The binder covers a largely helical surface of a bacterial DUF2630 family protein, where aromatic and leucine side chains form a long nonpolar strip bordered by charged residues. It is a minibinder of 91 residues, and its first helix supplies most of the interface, with some help from the second.

The target sequence is: MSAVPASDDLKREYRQAFQEWLRHLEALHRVLLEGERLDPPRLKGLLNREARAKERYERARRRLLGLSDESEMNDNT

The starting binder sequence is: LSNEEILQLFRNQLHINRAYLNVLQRMFAKGGDLTKLIKQTKELIKATEKLIKEIRPVLPKDVGKDIIKEFKKVIDDLEKLLKKVEARKAQ

The two are predicted to dock like this:
């Protein structure tokens, strides 16, 4: 693990996770704001994908910022 | 990471938190589940407070000051929403 290639990989991972999460969040906005109708199983799937994209994004962000994962244990609700 | 890059990461996060605030506000306006709204609003307040704490060690105080103000504004708006949701539930 080298500092430069890992940093570039982390930036790419962050950008991908951010873009994916925004796409899922915008889909949720359409369901809630614009009345787009989804079956309950499809809405559940959208929420699950959004939750996974959020965790991927949060992990990538913390790694880029050099923040500890230990704070997760204090804040989990 | 440069200060500018770190600041952009927090601007991205601010955009996300604002989007979630808007979703919660719309759910309240449309008569969403009040218990779920209370829980989600409290969780976002806590998450946003954590973000403010994360800014301080990674940005110089003068660089991070404005973005911290913006996160505090989101917390203020979330607290206003929480008060409205709790008041309606108490009815």
């Amino acid at each position: 693990m080298s500092a430069v290639p890992a940093s570039d990989d982390l930036k790419r991972e962050y950008r991908q996770a951010f873009q994916e999460w925004l796409r899922h969040l915008e889909a949720l906005h359409r369901v809630l704001l614009e009345g787009e109708r989804l079956d309950p199983p499809r809405l559940k799937g959208l929420l699950n994908r959004e939750a996974r994209a959020k965790e991927r994004y949060e992990r990538a962000r913390r790694r880029l910022l050099g923040l500890s994962d230990e704070s997760e244990m204090n804040d989990n609700t | 990471l440069s200060n500018e890059e770190i600041l952009q990461l927090f601007r991205n996060q601010l955009h996300i938190n604002r989007a979630y605030l808007n979703v919660l506000q719309r759910m309240f306006a449309k008569g969403g589940d009040l218990t779920k709204l209370i829980k989600q609003t409290k969780e976002l307040i806590k998450a946003t407070e954590k973000l403010i704490k994360e800014i301080r060690p990674v940005l110089p105080k003068d660089v991070g000051k404005d973005i911290i103000k913006e996160f505090k504004k989101v917390i203020d708006d979330l607290e206003k929403l929480l008060k409205k949701v709790e008041a309606r539930k108490a009815q």

All complexes described here are models, and the binding outcomes drawn from them are predictions rather than measurements. Each round makes one or more substitutions in the best design so far, called the parent, and compares the variant with it.

With valine in place of the binder's Leu9, binding to the target is predicted to improve. Leu9, in the first helix, rests against the target's Tyr14, Leu64 and Leu65. Valine keeps Tyr14 and Leu65 but exchanges Leu64 for Arg61. Shorter by one carbon and still nonpolar, it may let the helix settle more comfortably against this patch. The variant becomes the parent.

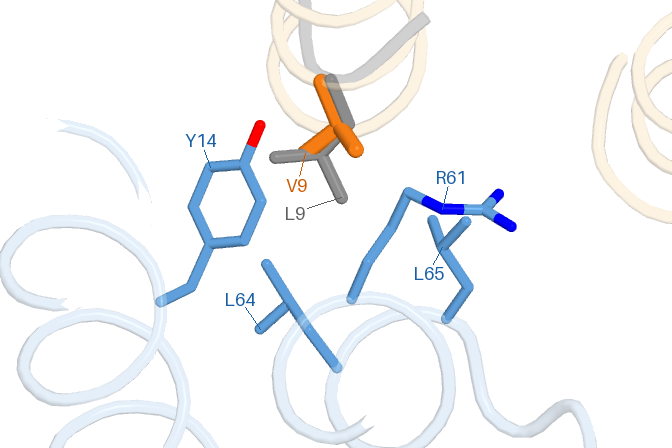
Valine (orange) in place of Leu9 (gray), with the target's Tyr14, Arg61, Leu64 and Leu65 in blue. Each close-up shows one of several predicted models, with close polar atoms joined by dashes; some don't hold up in repeat predictions, and the text doesn't count them.

Consider next valine in place of Asn12, which is predicted to hurt binding. In the parent, this first-helix asparagine forms a hydrogen bond with the target's Tyr14 and lies against Phe18. The variant cannot be placed reliably on the target, so its contacts are unknown. A valine side chain cannot form hydrogen bonds, which offers one plausible reason for the loss. Asn12 stays.

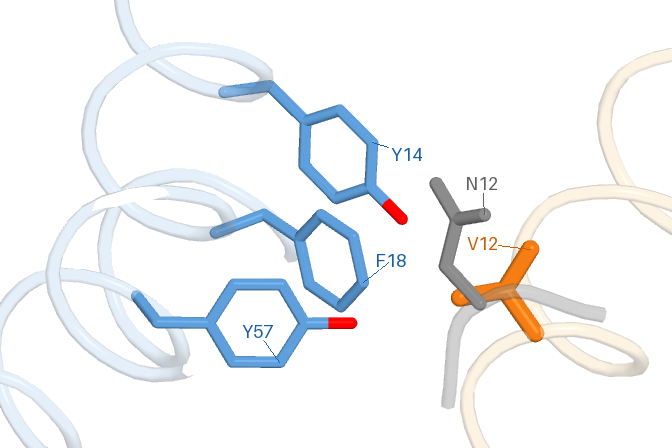
Valine in place of Asn12, near the target's Tyr14, Phe18 and Tyr57.

For tyrosine in place of His15, the prediction is brief: likely no change. Histidine, on the first helix, only grazes the target's Leu22, whereas the larger tyrosine ring packs against it. A salt bridge also appears between the binder's Lys50 and the target's Glu72. These added contacts bring no evident benefit, and the parent is kept.

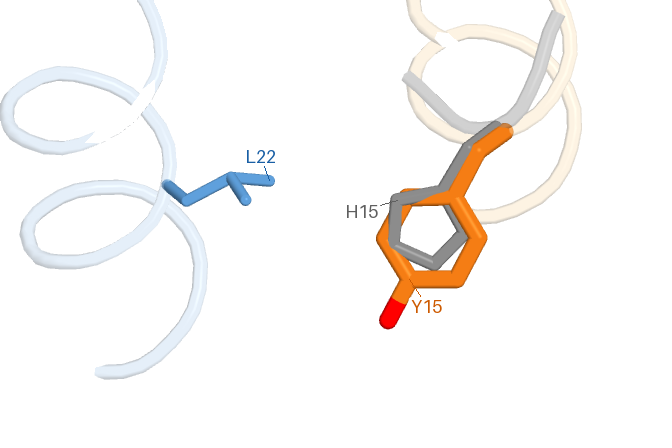
Tyrosine in place of His15, beside the target's Leu22.

The computed verdict on tryptophan in place of Glu5, together with serine in place of Phe10, is a loss. Early in the first helix, Glu5 forms a salt bridge with the target's Lys11, and Phe10 covers the target's Leu65. The variant has no dependable bound arrangement. Removing the charge, adding a bulky ring or giving up nonpolar cover could each be responsible, and this round cannot separate them. Neither substitution is retained.

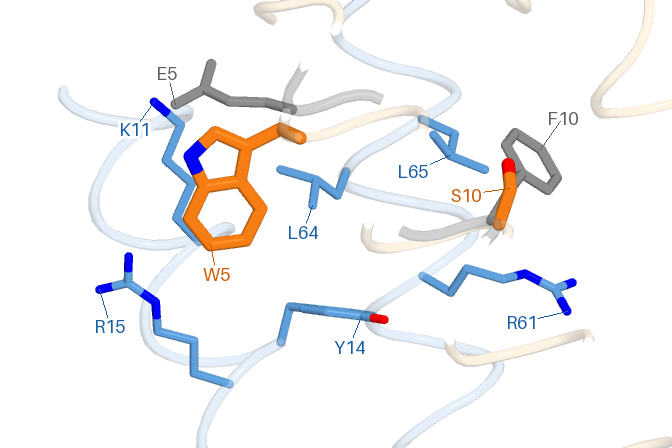
Tryptophan in place of Glu5 and serine in place of Phe10, with the target's Lys11, Tyr14, Arg15, Arg61, Leu64 and Leu65.

In silico, isoleucine in place of Asn22 should leave affinity about where it is. Either side chain at this first-helix position merely brushes the target's Leu33. A nonpolar group generally pays off when it is buried, and this one seems too peripheral for that. The parent keeps Asn22.

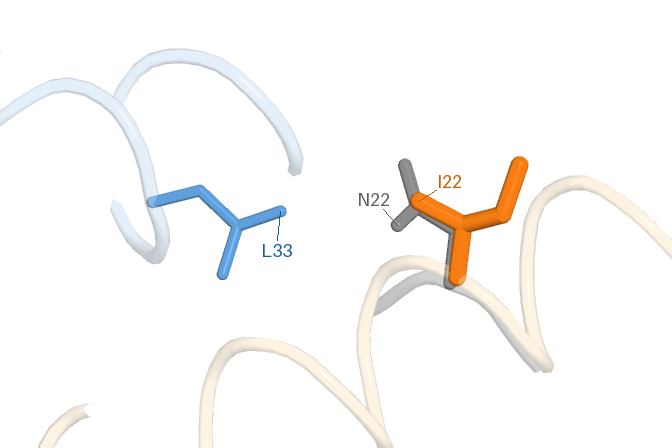
Isoleucine in place of Asn22, beside the target's Leu33.

With alanine in place of Thr35, predicted binding is maintained. This position lies in the second helix, and neither residue makes a lasting contact with the target. Trimming away threonine's hydroxyl and methyl groups therefore appears to matter little to the interface. The substitution is not carried forward.

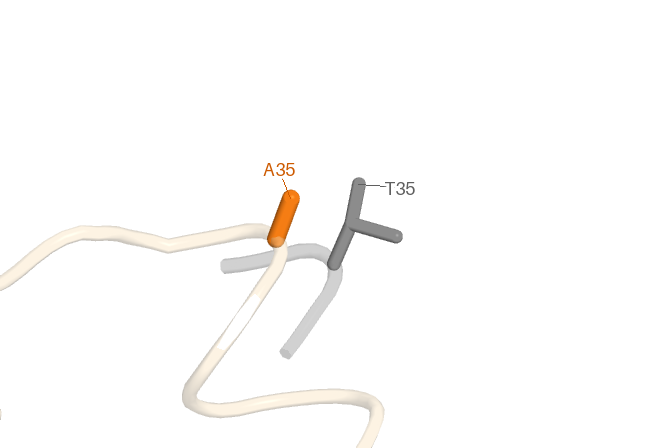
Alanine in place of Thr35, with no target residue near enough to be drawn.

Now take tryptophan in place of Ile16 along with isoleucine in place of Tyr20, a pair expected to weaken binding. Both positions lie in the middle of the first helix's binding face. Ile16 nestles among the target's Phe18, Trp21 and Tyr57, while Tyr20 meets the target's Trp21 and Leu25 and forms a hydrogen bond with its Glu50. The model gives the variant no trustworthy placement. Tryptophan may crowd the aromatic cluster, and isoleucine lacks tyrosine's reach and hydroxyl, but neither can be blamed alone. The parent stands.

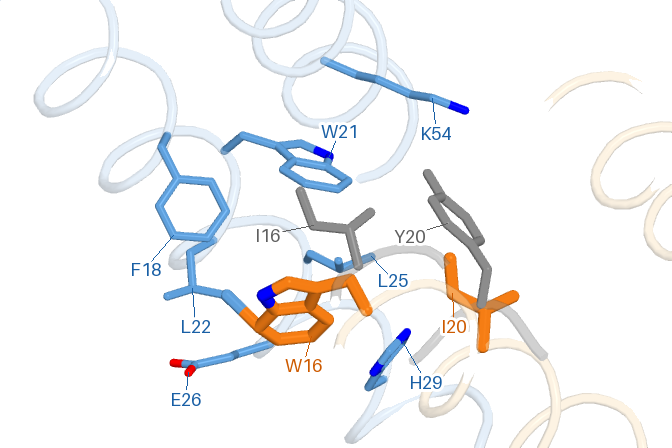
Tryptophan in place of Ile16 and isoleucine in place of Tyr20, among target residues including Phe18, Trp21, Leu25 and His29.

For methionine in place of both Ile16 and Glu54, the forecast is weaker binding. Met16 retains the target's Phe18 and Trp21, loses Tyr57 and reaches Leu22 and Leu25. On the second helix, Glu54 forms a salt bridge with the target's Arg61 and touches Leu67; Met54 touches both but has no charge to offer. The missing salt bridge is a reasonable suspect, although the change at position 16 may also contribute. Both substitutions are set aside.

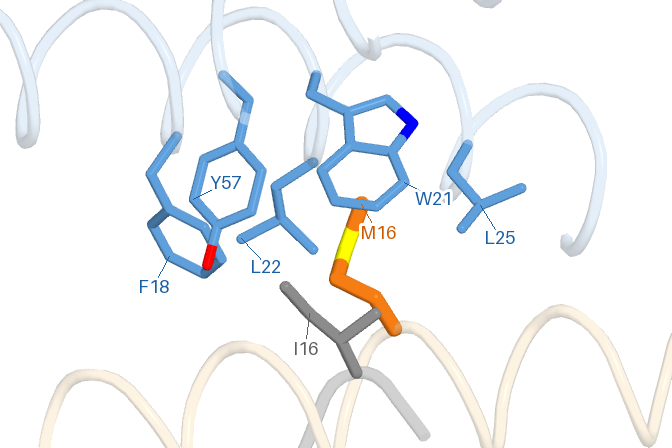
Methionine in place of Ile16, with the target's Phe18, Trp21, Leu22, Leu25 and Tyr57.

The modelled result for valine in place of Ile16 is essentially no change. Of the target's Phe18, Trp21 and Tyr57, the smaller side chain keeps only Trp21. Elsewhere, the binder's Lys50 no longer sits close to the target's similarly charged Arg62. Reduced repulsion might offset reduced packing, or position 16 may simply tolerate a smaller residue. Ile16 remains in the parent.

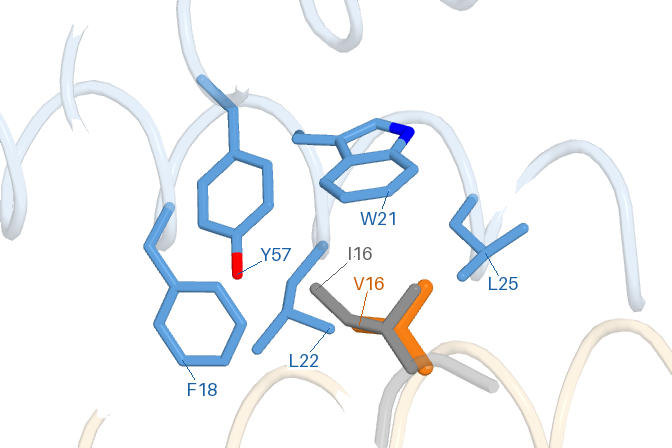
Valine in place of Ile16, with the target's Phe18, Trp21, Leu22, Leu25 and Tyr57.

By computation, phenylalanine in place of Val9 should lower affinity sharply. Valine fits among the target's Tyr14, Arg61 and Leu65, whereas the phenylalanine variant yields no convincing complex. Taken with the earlier advantage of valine over leucine, this suggests a confined site in which a rigid aromatic ring would hold the helix away from the target. Val9 is kept.

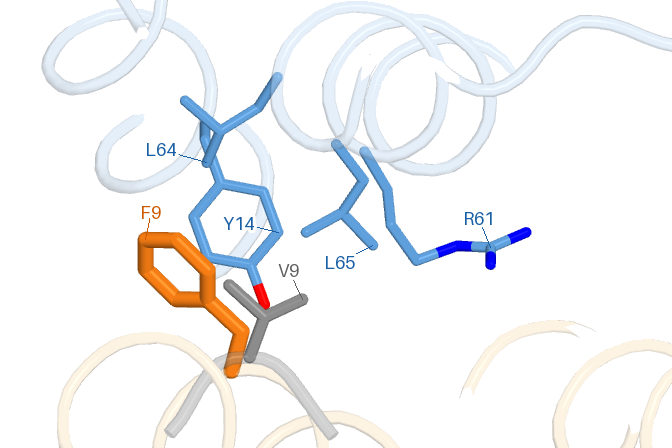
Phenylalanine in place of Val9, near the target's Tyr14, Arg61, Leu64 and Leu65.

With asparagine in place of Ile16, binding is expected to stay much the same. Asparagine keeps the target's Phe18 and Trp21 and trades Tyr57 for Leu22 and Leu25. Meanwhile, the binder's Tyr20 gives up packing against the target's Trp21 and gains it against Glu50. The contacts do not explain why a polar amide is tolerated in such nonpolar surroundings, but asparagine and valine together suggest that isoleucine is not essential. The parent is unchanged.

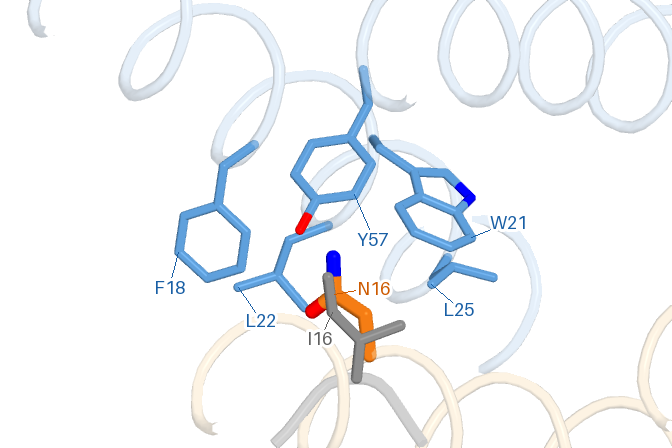
Asparagine in place of Ile16, with the target's Phe18, Trp21, Leu22, Leu25 and Tyr57.

Turn to arginine in place of Lys50 and histidine in place of Leu51, which together are predicted to help binding. Both sit in the second helix. Arg50, like the lysine before it, holds a positive charge near the target's Arg62. Leu51 only skims the target's Arg61, and His51 lightly touches both Arg61 and Glu58. A polar ring may suit this charged border better than leucine does, but such faint contacts hardly account for the gain, and neither substitution is tested alone. Both pass into the new parent.

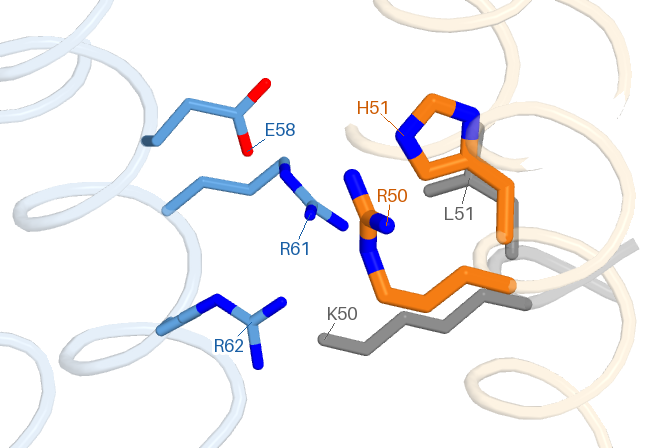
Arginine in place of Lys50 and histidine in place of Leu51, with the target's Glu58, Arg61 and Arg62.

For tyrosine in place of Asn12, the prediction in short is poorer binding. Tyrosine lies against the target's Tyr14 and Phe18, but asparagine's hydrogen bond to Tyr14 is gone. Contact between rings apparently does not make up for a well-placed polar interaction, a reading that also fits the result with valine here. Asn12 is retained.

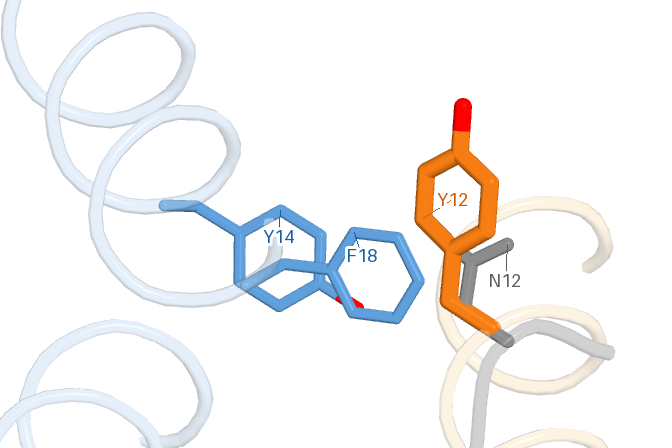
Tyrosine in place of Asn12, beside the target's Tyr14 and Phe18.

The computed verdict on tryptophan in place of Asn12 is a loss. The large ring spreads over the target's Tyr14, Arg15 and Phe18 without reproducing the hydrogen bond, and farther along the helix the binder's Val23 loses contact with the target's His29. Valine, tyrosine and tryptophan differ widely in size, yet all fall short, which points to the value of asparagine's compact amide. The parent stays as it is.

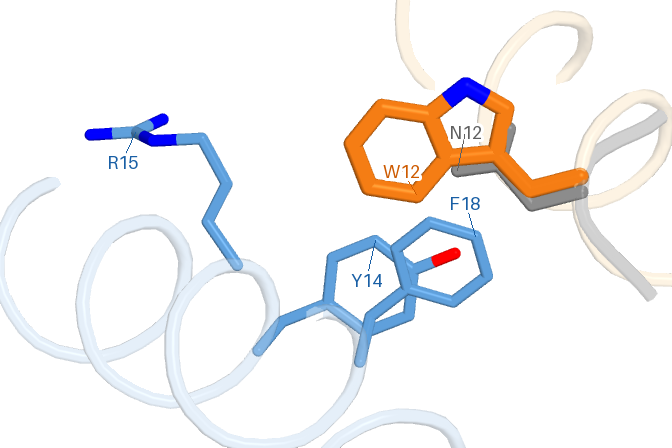
Tryptophan in place of Asn12, with the target's Tyr14, Arg15 and Phe18.

In silico, leucine in place of Val9 should lower affinity. This reversal restores the starting contacts with the target's Tyr14, Leu64 and Leu65 and gives up the one with Arg61. The preference for valine thus holds with Arg50 and His51 present, supporting the idea that this site suits a small side chain. Val9 stays.

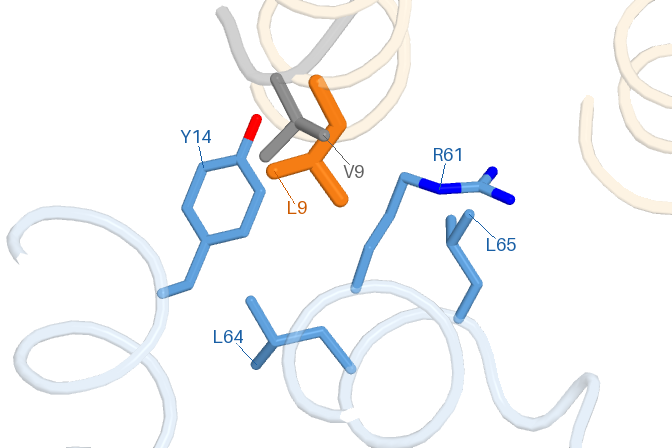
Leucine in place of Val9, near the target's Tyr14, Arg61, Leu64 and Leu65.

With phenylalanine in place of Val23, predicted binding is greatly enhanced. In the parent, this valine late in the first helix reaches only the target's His29, while phenylalanine spans His29, Leu32 and Leu33. Other contacts appear along the helix: the binder's Val9 gains a backbone hydrogen bond to the target's Tyr14, and its His15 and Tyr20 settle against the target's Leu22 and His29, respectively. The ring probably fills nonpolar space that valine leaves open and may seat the whole helix better. This variant becomes the parent.

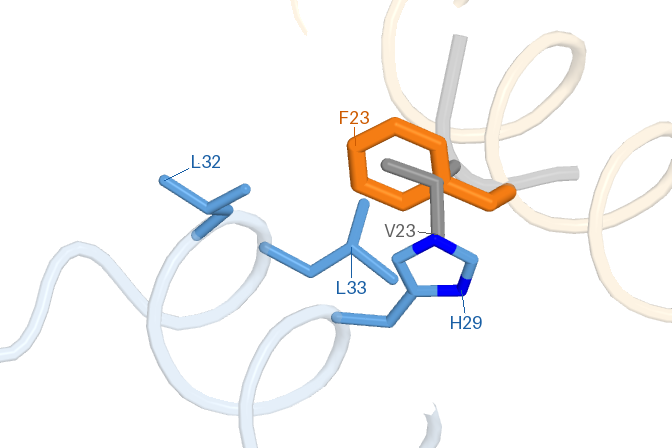
Phenylalanine in place of Val23, with the target's His29, Leu32 and Leu33.

Consider alanine in place of Phe23, which is expected to hurt binding. Its methyl group still meets the target's His29 but cannot reach Leu32 or Leu33, and the backbone hydrogen bond from the binder's Val9 to the target's Tyr14 disappears. Removing the ring undoes both local and distant contacts, consistent with a role in anchoring the helix. Phe23 is kept.

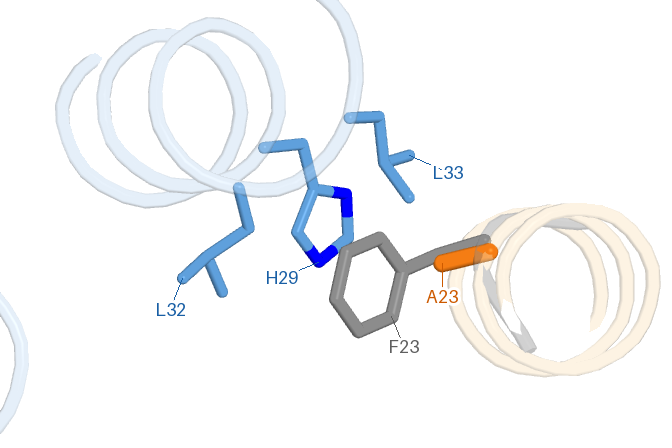
Alanine in place of Phe23, with the target's His29, Leu32 and Leu33.

The best design overall carries valine in place of Leu9, phenylalanine in place of Val23, arginine in place of Lys50 and histidine in place of Leu51. It is predicted to bind far better than the starting design, and its interface is modelled with confidence.

Its sequence is: LSNEEILQVFRNQLHINRAYLNFLQRMFAKGGDLTKLIKQTKELIKATERHIKEIRPVLPKDVGKDIIKEFKKVIDDLEKLLKKVEARKAQ

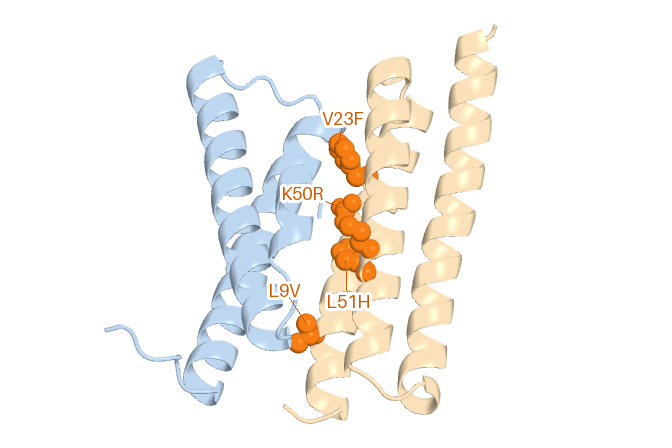
The whole final complex, with the target pale blue, the binder pale orange and the side chains that differ from the start as orange spheres.

The predictions favor a binder whose first helix matches side-chain size to each part of the target's nonpolar strip. Position 9 does best with a small nonpolar residue, valine, against the target's Tyr14, Arg61 and Leu65. Position 23 does best with a large one, phenylalanine, across the target's His29, Leu32 and Leu33. Between them, position 12 favors asparagine and its hydrogen bond to the target's Tyr14. The binder's Ile16 and Tyr20 cover the region around the target's Trp21, although valine or asparagine serves about equally well at position 16.

Around this core, the favored design keeps Phe10 against the target's Leu65, hydrogen bonds from Gln13 to the target's Tyr57 and Arg61, and salt bridges from Glu5 and Glu54 to the target's Lys11 and Arg61, though none of these is tested in isolation. Arg50 and His51 are favored as a pair, and in the final model Arg50 forms a salt bridge with the target's Asp75. The substitutions tried at peripheral positions 15, 22 and 35 offer little. The predictions argue against bulk at position 9, a small side chain at position 23, and trading the hydrogen bond at position 12 for more nonpolar contact.